The target is the ribosomal-protein-serine acetyltransferase from Edwardsiella, or possibly one domain of it.

Target sequence: MQHTILQAGPELQLIPAHPRFAQALFTLVEQNREYLCRFLSWPHSMVHVDNLSQSLHAQAEAHHAGSARHYIIHYQQHCIGVIALNSIDHQRRCAPIGYWLAQSYQGKGLISASLQALMQHYVARREVTRFVIQCISDNLRSNAVARRNGFTLVETRHQACELEGIRYDQNTYLRRFD

Starting binder, a 63-residue minibinder: MDVEKNIISYINYEGEKYVRAKYKGKIYLFRKTEDGEYILLGTYPEEYLENSHIIIIDDIDNQ

Every structure described here was computed, and every change in binding was likewise judged by calculation, never at the bench.

The first candidate carried the substitution Ile54Val, in the binder's second helix. The predicted grip of the Ile54Val variant on the target neither tightened nor loosened. In the starting design, Ile54 made only slight contact with the target's Val132, and in the variant Val54 made an equally slight contact with the target's Thr172. Both side chains are hydrophobic and differ by a single carbon, which probably explains why so little changed. The starting design remained the incumbent.

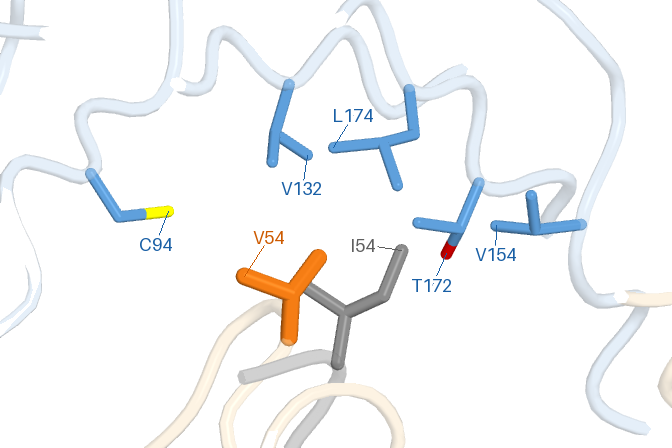
Close-up of Ile54Val, with the old side chain in gray, the new one in orange and the target's Cys94, Val132, Val154, Thr172 and Leu174 in blue. Each close-up shows one of several predicted models, with close polar atoms joined by dashes; the description keeps to bonds found in a majority of the models.

The next candidate carried Ile11Glu, in the binder's first strand. In this binder, Ile11Glu was predicted to reduce binding by a wide margin. Ile11 had rested against the target's Glu155. With glutamate in its place, the model could not settle on a reliable bound arrangement, so the variant's contacts cannot be described. A likely reason is charge: the substitution set one acid where it would face another. The starting design stayed in place.

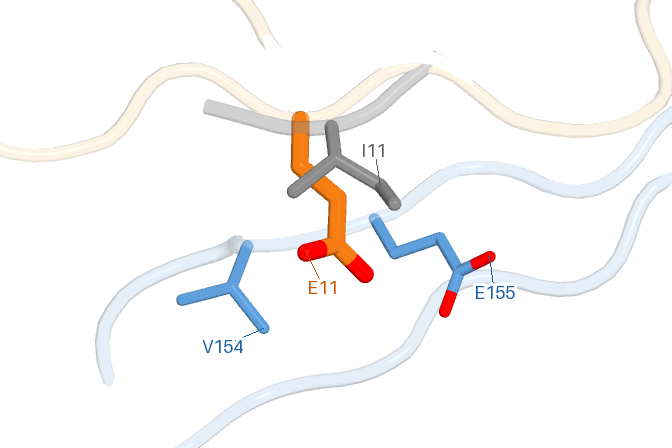
Close-up of Ile11Glu, with the variant laid onto the earlier design's pose and the target's Val154 and Glu155 drawn.

Three substitutions in the second helix came together in the following candidate: Ile55Asn, Asp58Leu and Asp59Glu. Once they were adopted, the binder was expected to bind the target about as before. Ile55 had lain against the target's Arg92, and Asn55 held no lasting contact. Asp58 had formed a salt bridge with the target's Arg130, whereas Leu58 rested on Arg92 instead. Residue 59 had no steady contact before or after. The new contact at Leu58 may have offset the losses, but with three changes made at once their separate effects cannot be told apart. None was carried forward.

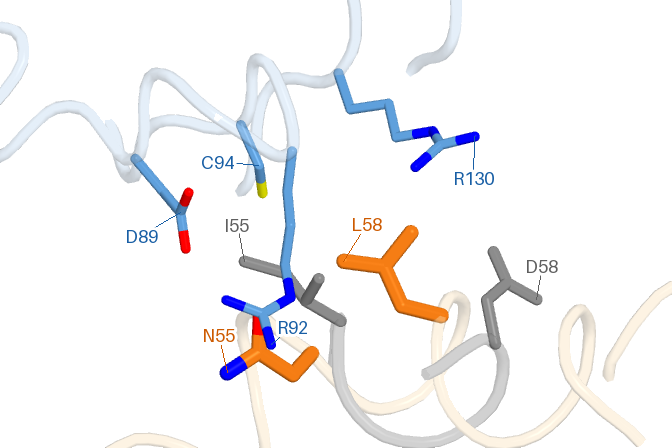
Close-up of Asp58Leu and Ile55Asn, with the target's Asp89, Arg92, Cys94 and Arg130 drawn.

Attention then moved to the start of the second helix, with His53Tyr. Against the target, the His53Tyr variant was predicted to perform on par with the incumbent. His53 had hydrogen-bonded to the target's Gln134 and lain against it. Tyr53 reached a different set of neighbors, the target's Cys94, Pro96 and Val132, while the salt bridge between the binder's Asp58 and the target's Arg130 disappeared. The broad aromatic ring gained hydrophobic contact, and the lost ion pair may have canceled that gain. The starting design was kept.

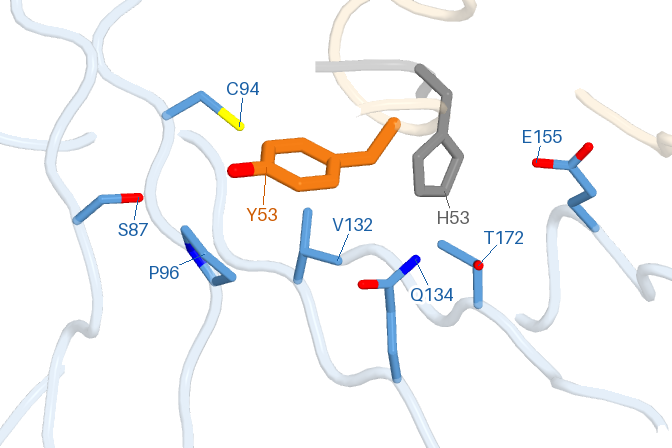
Close-up of His53Tyr, with the target's Ser87, Cys94, Pro96, Val132, Gln134, Glu155 and Thr172 drawn.

The same position was tried again with His53Val. Predicted affinity after His53Val stood above that of the incumbent. The hydrogen bond from His53 to the target's Gln134 was gone, but Val53 nestled against Val132, Gln134 and Thr172. A compact hydrophobic side chain probably suits a spot beside Val132 better than a polar histidine does. This variant became the new incumbent, and valine at 53 was carried into every later candidate.

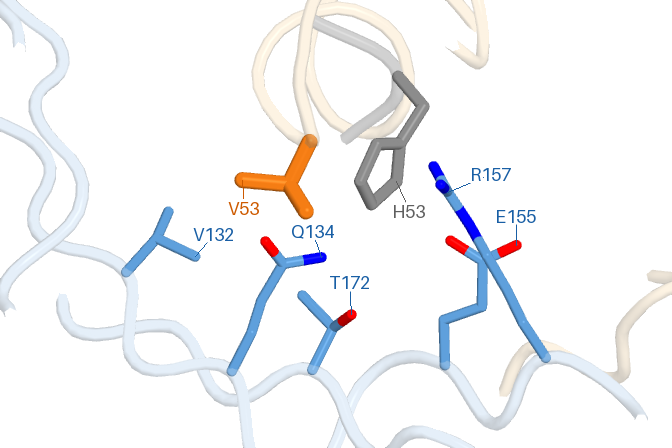
Close-up of His53Val, with the target's Val132, Gln134, Glu155, Arg157 and Thr172 drawn.

Back in the first strand, the next candidate carried Ser9Arg. The predicted grip of the Ser9Arg variant on the target loosened greatly. Ser9 had hydrogen-bonded to the target's Glu155 and sat snugly against both Glu155 and Arg157. No dependable bound arrangement emerged for the variant, so what Arg9 would touch is unknown. Arginine is far larger than serine, and the space here may be too small for it. The incumbent was unchanged.

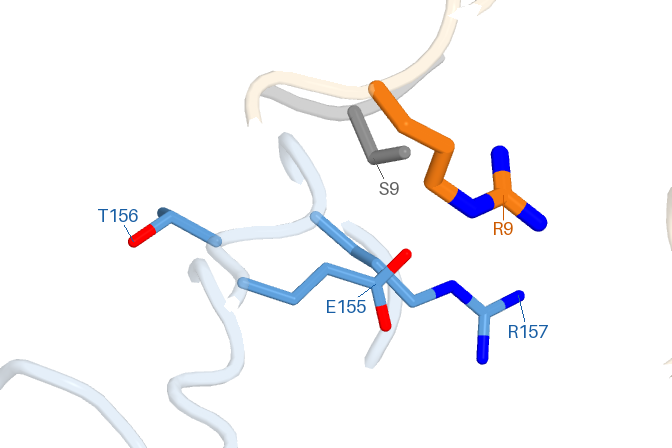
Close-up of Ser9Arg, with the target's Glu155, Thr156 and Arg157 drawn.

Further along the same strand came Tyr13Phe, which removes a single hydroxyl group. In this binder, Tyr13Phe was predicted to reduce binding severely. Tyr13 had hydrogen-bonded to the target's Arg176. Phenylalanine keeps the aromatic ring but cannot form that bond, which is the likeliest reason for the drop, although the model again gave no trustworthy pose to confirm it. Tyrosine stayed at 13.

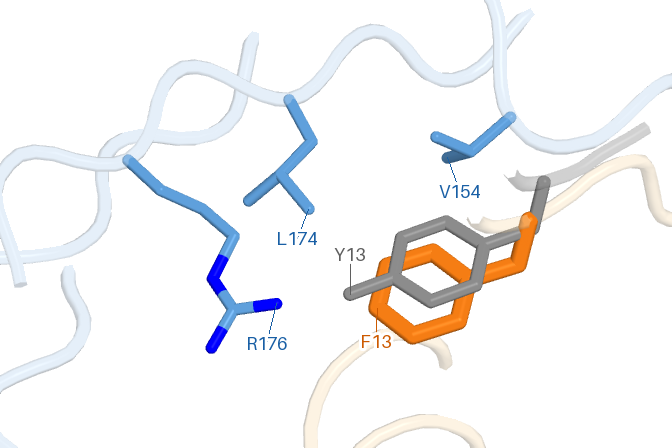
Close-up of Tyr13Phe, with the target's Val154, Leu174 and Arg176 drawn.

The next candidate, Tyr13Glu, put a negative charge at that position. Once Tyr13Glu was adopted, the binder was expected to bind the target far more loosely. The contact at stake was the same hydrogen bond to the target's Arg176. An acid might have been expected to pair with an arginine, yet the variant had no reliable modelled pose. Glutamate lacks the aromatic ring, so the position may need both the ring and the hydroxyl. The incumbent held.

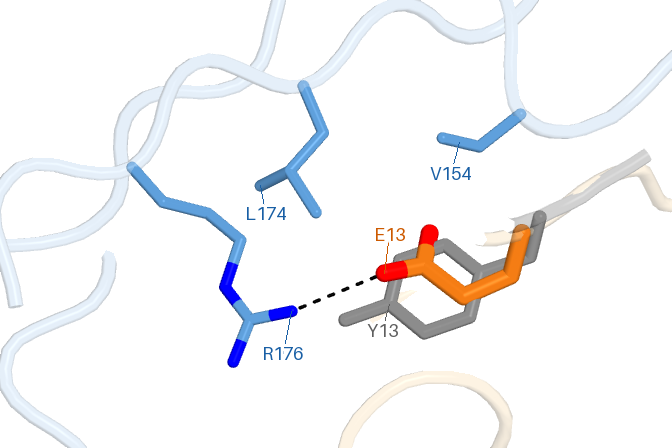
Close-up of Tyr13Glu, with the target's Val154, Leu174 and Arg176 drawn.

Position 9 was then revisited with a gentler change, Ser9Thr. Against the target, the Ser9Thr variant was predicted to perform far worse than the incumbent. Threonine keeps serine's hydroxyl and adds only a methyl group, yet the model lost its secure placement of the binder beside the target's Glu155 and Arg157. Since threonine and arginine are both bulkier than serine, tight space is a reasonable inference, though the size of the drop is surprising for so small a change. Serine stayed.

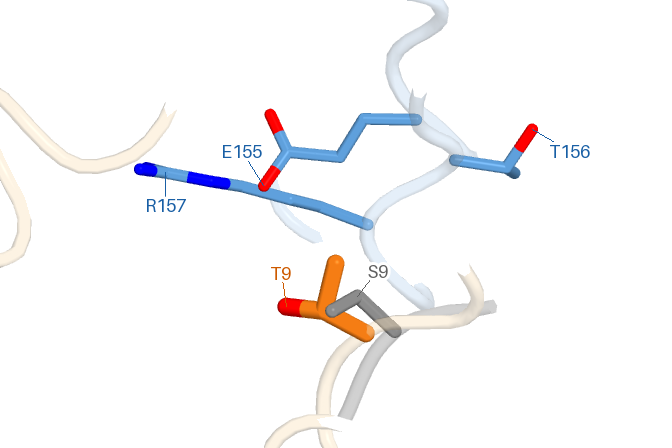
Close-up of Ser9Thr, with the target's Glu155, Thr156 and Arg157 drawn.

The following candidate carried Leu49Tyr, in the binder's first helix. Predicted affinity after Leu49Tyr stood level with that of the incumbent. The backbone of residue 49 hydrogen-bonded to the target's Arg157 before and after, because that bond does not depend on the side chain. Tyr49 also lay against Arg157, and the binder's Ile57 gained contact with the target's Val154. Why these additions brought no predicted benefit is not evident from the contacts. Leucine was retained for the time being.

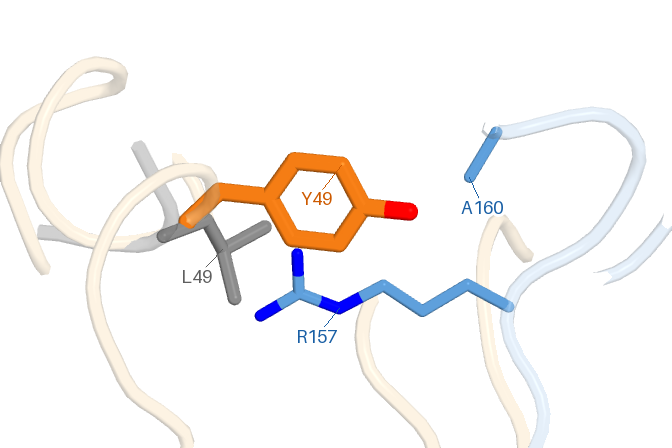
Close-up of Leu49Tyr, with the target's Arg157 and Ala160 drawn.

Ile54Val was then tested again, this time on the incumbent with Val53. The predicted grip of the Ile54Val variant on the target neither tightened nor loosened. In this setting Ile54 had rested against the target's Asp89 and Cys94, while Val54 made just a glancing contact with Val132. The shorter side chain reached less of the target, but the loss was probably too small to matter. Isoleucine was kept.

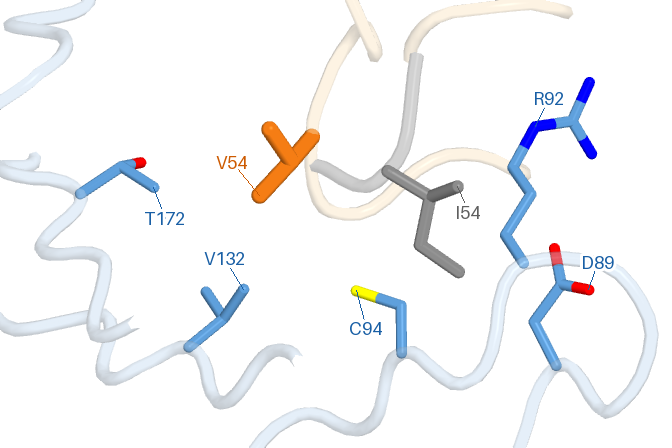
Close-up of Ile54Val in the newer design, with the target's Asp89, Arg92, Cys94, Val132 and Thr172 drawn.

The next candidate carried Tyr10Asp, in the middle of the first strand. In this binder, Tyr10Asp was predicted to boost binding. The backbone of residue 10 kept its hydrogen bonding with the backbone of the target's Thr156, and Asp10 added a hydrogen bond to the target's His158. Elsewhere, the binder's Ile55 came to rest on the target's Arg92. The small acidic side chain probably helped by giving His158 a polar partner, where Tyr10 had shown no side-chain contact. This variant became the incumbent.

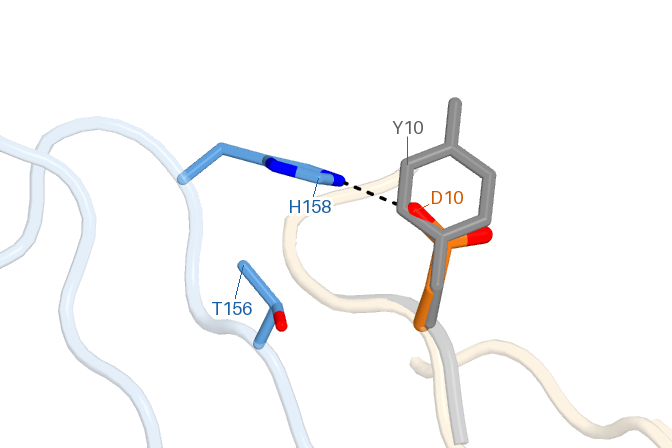
Close-up of Tyr10Asp, with the target's Thr156 and His158 drawn.

Three substitutions again arrived together: Asn12Val in the first strand, with Ile55Asp and Asp61Glu in the second helix. Once they were adopted, the binder was expected to bind the target more tightly. Val12 kept the backbone pairing with the target's Val154. Asp55 replaced Ile55's contact with the target's Arg92 by a salt bridge, and Glu61 preserved the salt bridge that Asp61 had made with Arg176. The backbone of the binder's Asn51 also gained a hydrogen bond to Arg157, and Val53 gained contact with Val154. The new ion pair at Arg92 is a plausible contributor, but the substitutions were not tested separately. All three were carried forward.

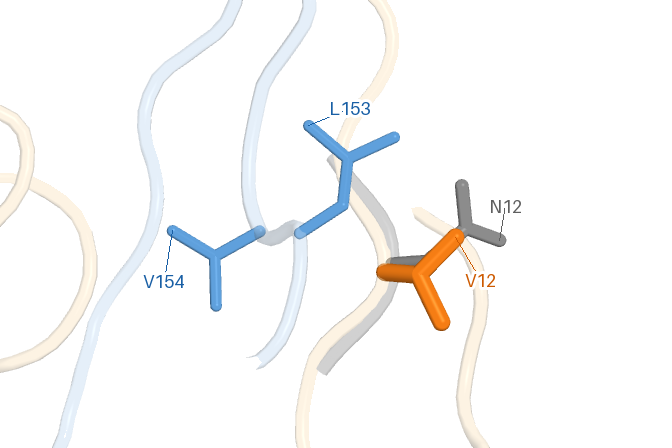
Close-up of Asn12Val, with the target's Leu153 and Val154 drawn.

Position 49 came up once more, with Leu49Gln. Against the target, the Leu49Gln variant was predicted to perform better than the incumbent. Its recorded contact did not change: the backbone of residue 49 still hydrogen-bonded to the target's Arg157, and the glutamine side chain added nothing visible. The contacts therefore do not explain the gain. The variant became the incumbent all the same.

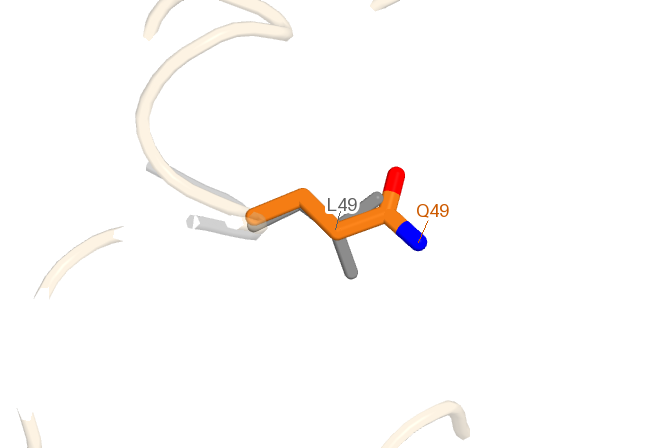
Close-up of Leu49Gln, where no target residue is close enough to be drawn.

The next candidate carried Glu50Lys, at the neighboring position in the first helix. Predicted affinity after Glu50Lys stood far below that of the incumbent. Glu50 had made only marginal contact with the target's Arg157, and Lys50 made no steady contact, even though Val53 gained one with Glu155. Swapping a negative charge for a positive one near an arginine is probably unfavorable, but so faint a contact does not fully account for so large a drop. Glutamate stayed.

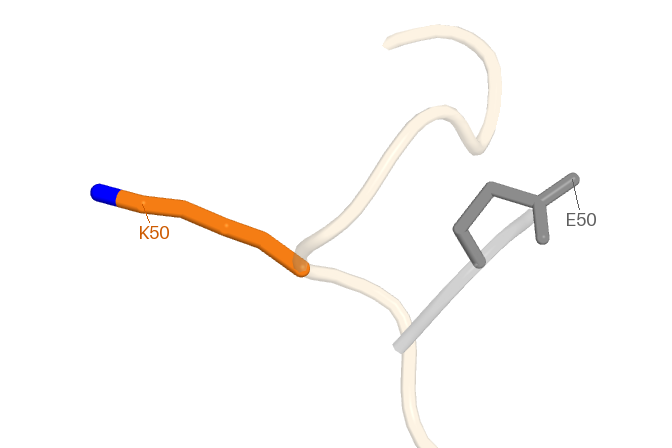
Close-up of Glu50Lys, with the old binder laid onto the new pose and no target residue close enough to be drawn.

That was the last candidate, so the Leu49Gln variant finished as the overall best. It combined His53Val, Tyr10Asp, Asn12Val, Ile55Asp, Asp61Glu and Leu49Gln, and was predicted to bind far better than the starting design.

Final binder sequence: MDVEKNIISDIVYEGEKYVRAKYKGKIYLFRKTEDGEYILLGTYPEEYQENSVIDIIDDIENQ

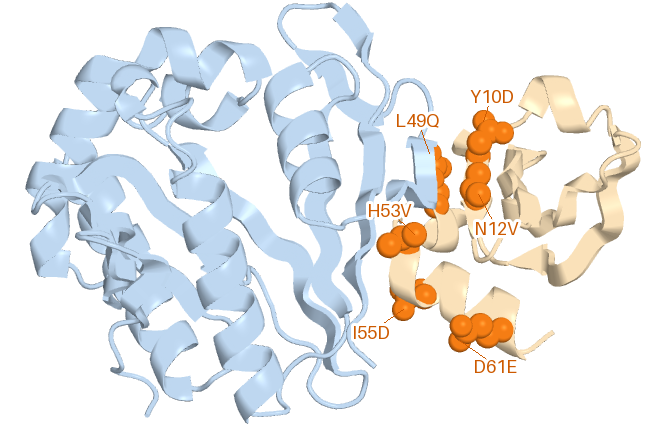
The whole final complex, with the target in pale blue, the binder in pale orange and the side chains that differ from the start shown as orange spheres.

Taken together, the predictions favor a binder whose first strand pairs with the target's 154–158 stretch. Residues 8, 10 and 12 do this through their backbones, which leaves some freedom in their side chains: aspartate at 10 was favored, while valine at 12 was tested only in company. Positions 9, 11 and 13 were far less forgiving. The predictions favor a small serine at 9, with nothing bulkier; a hydrophobic residue at 11, with no acid facing Glu155; and a tyrosine at 13, since neither phenylalanine nor glutamate could stand in for it.

In the second helix, a compact hydrophobic residue is favored at 53, near Val132 and Thr172. Either isoleucine or valine seems to serve at 54. The target's arginines invite acidic partners: in the final model Asp55 pairs with Arg92, Asp58 with both Arg92 and Arg130, and Glu14 with Arg176. The benefit of aspartate at 55 remains tentative because it arrived with other changes, and losing Asp58 within a group of three carried no clear predicted cost. In the first helix, glutamine at 49 is favored for reasons the contacts do not show, and a positive charge at 50, close to Arg157, is best avoided.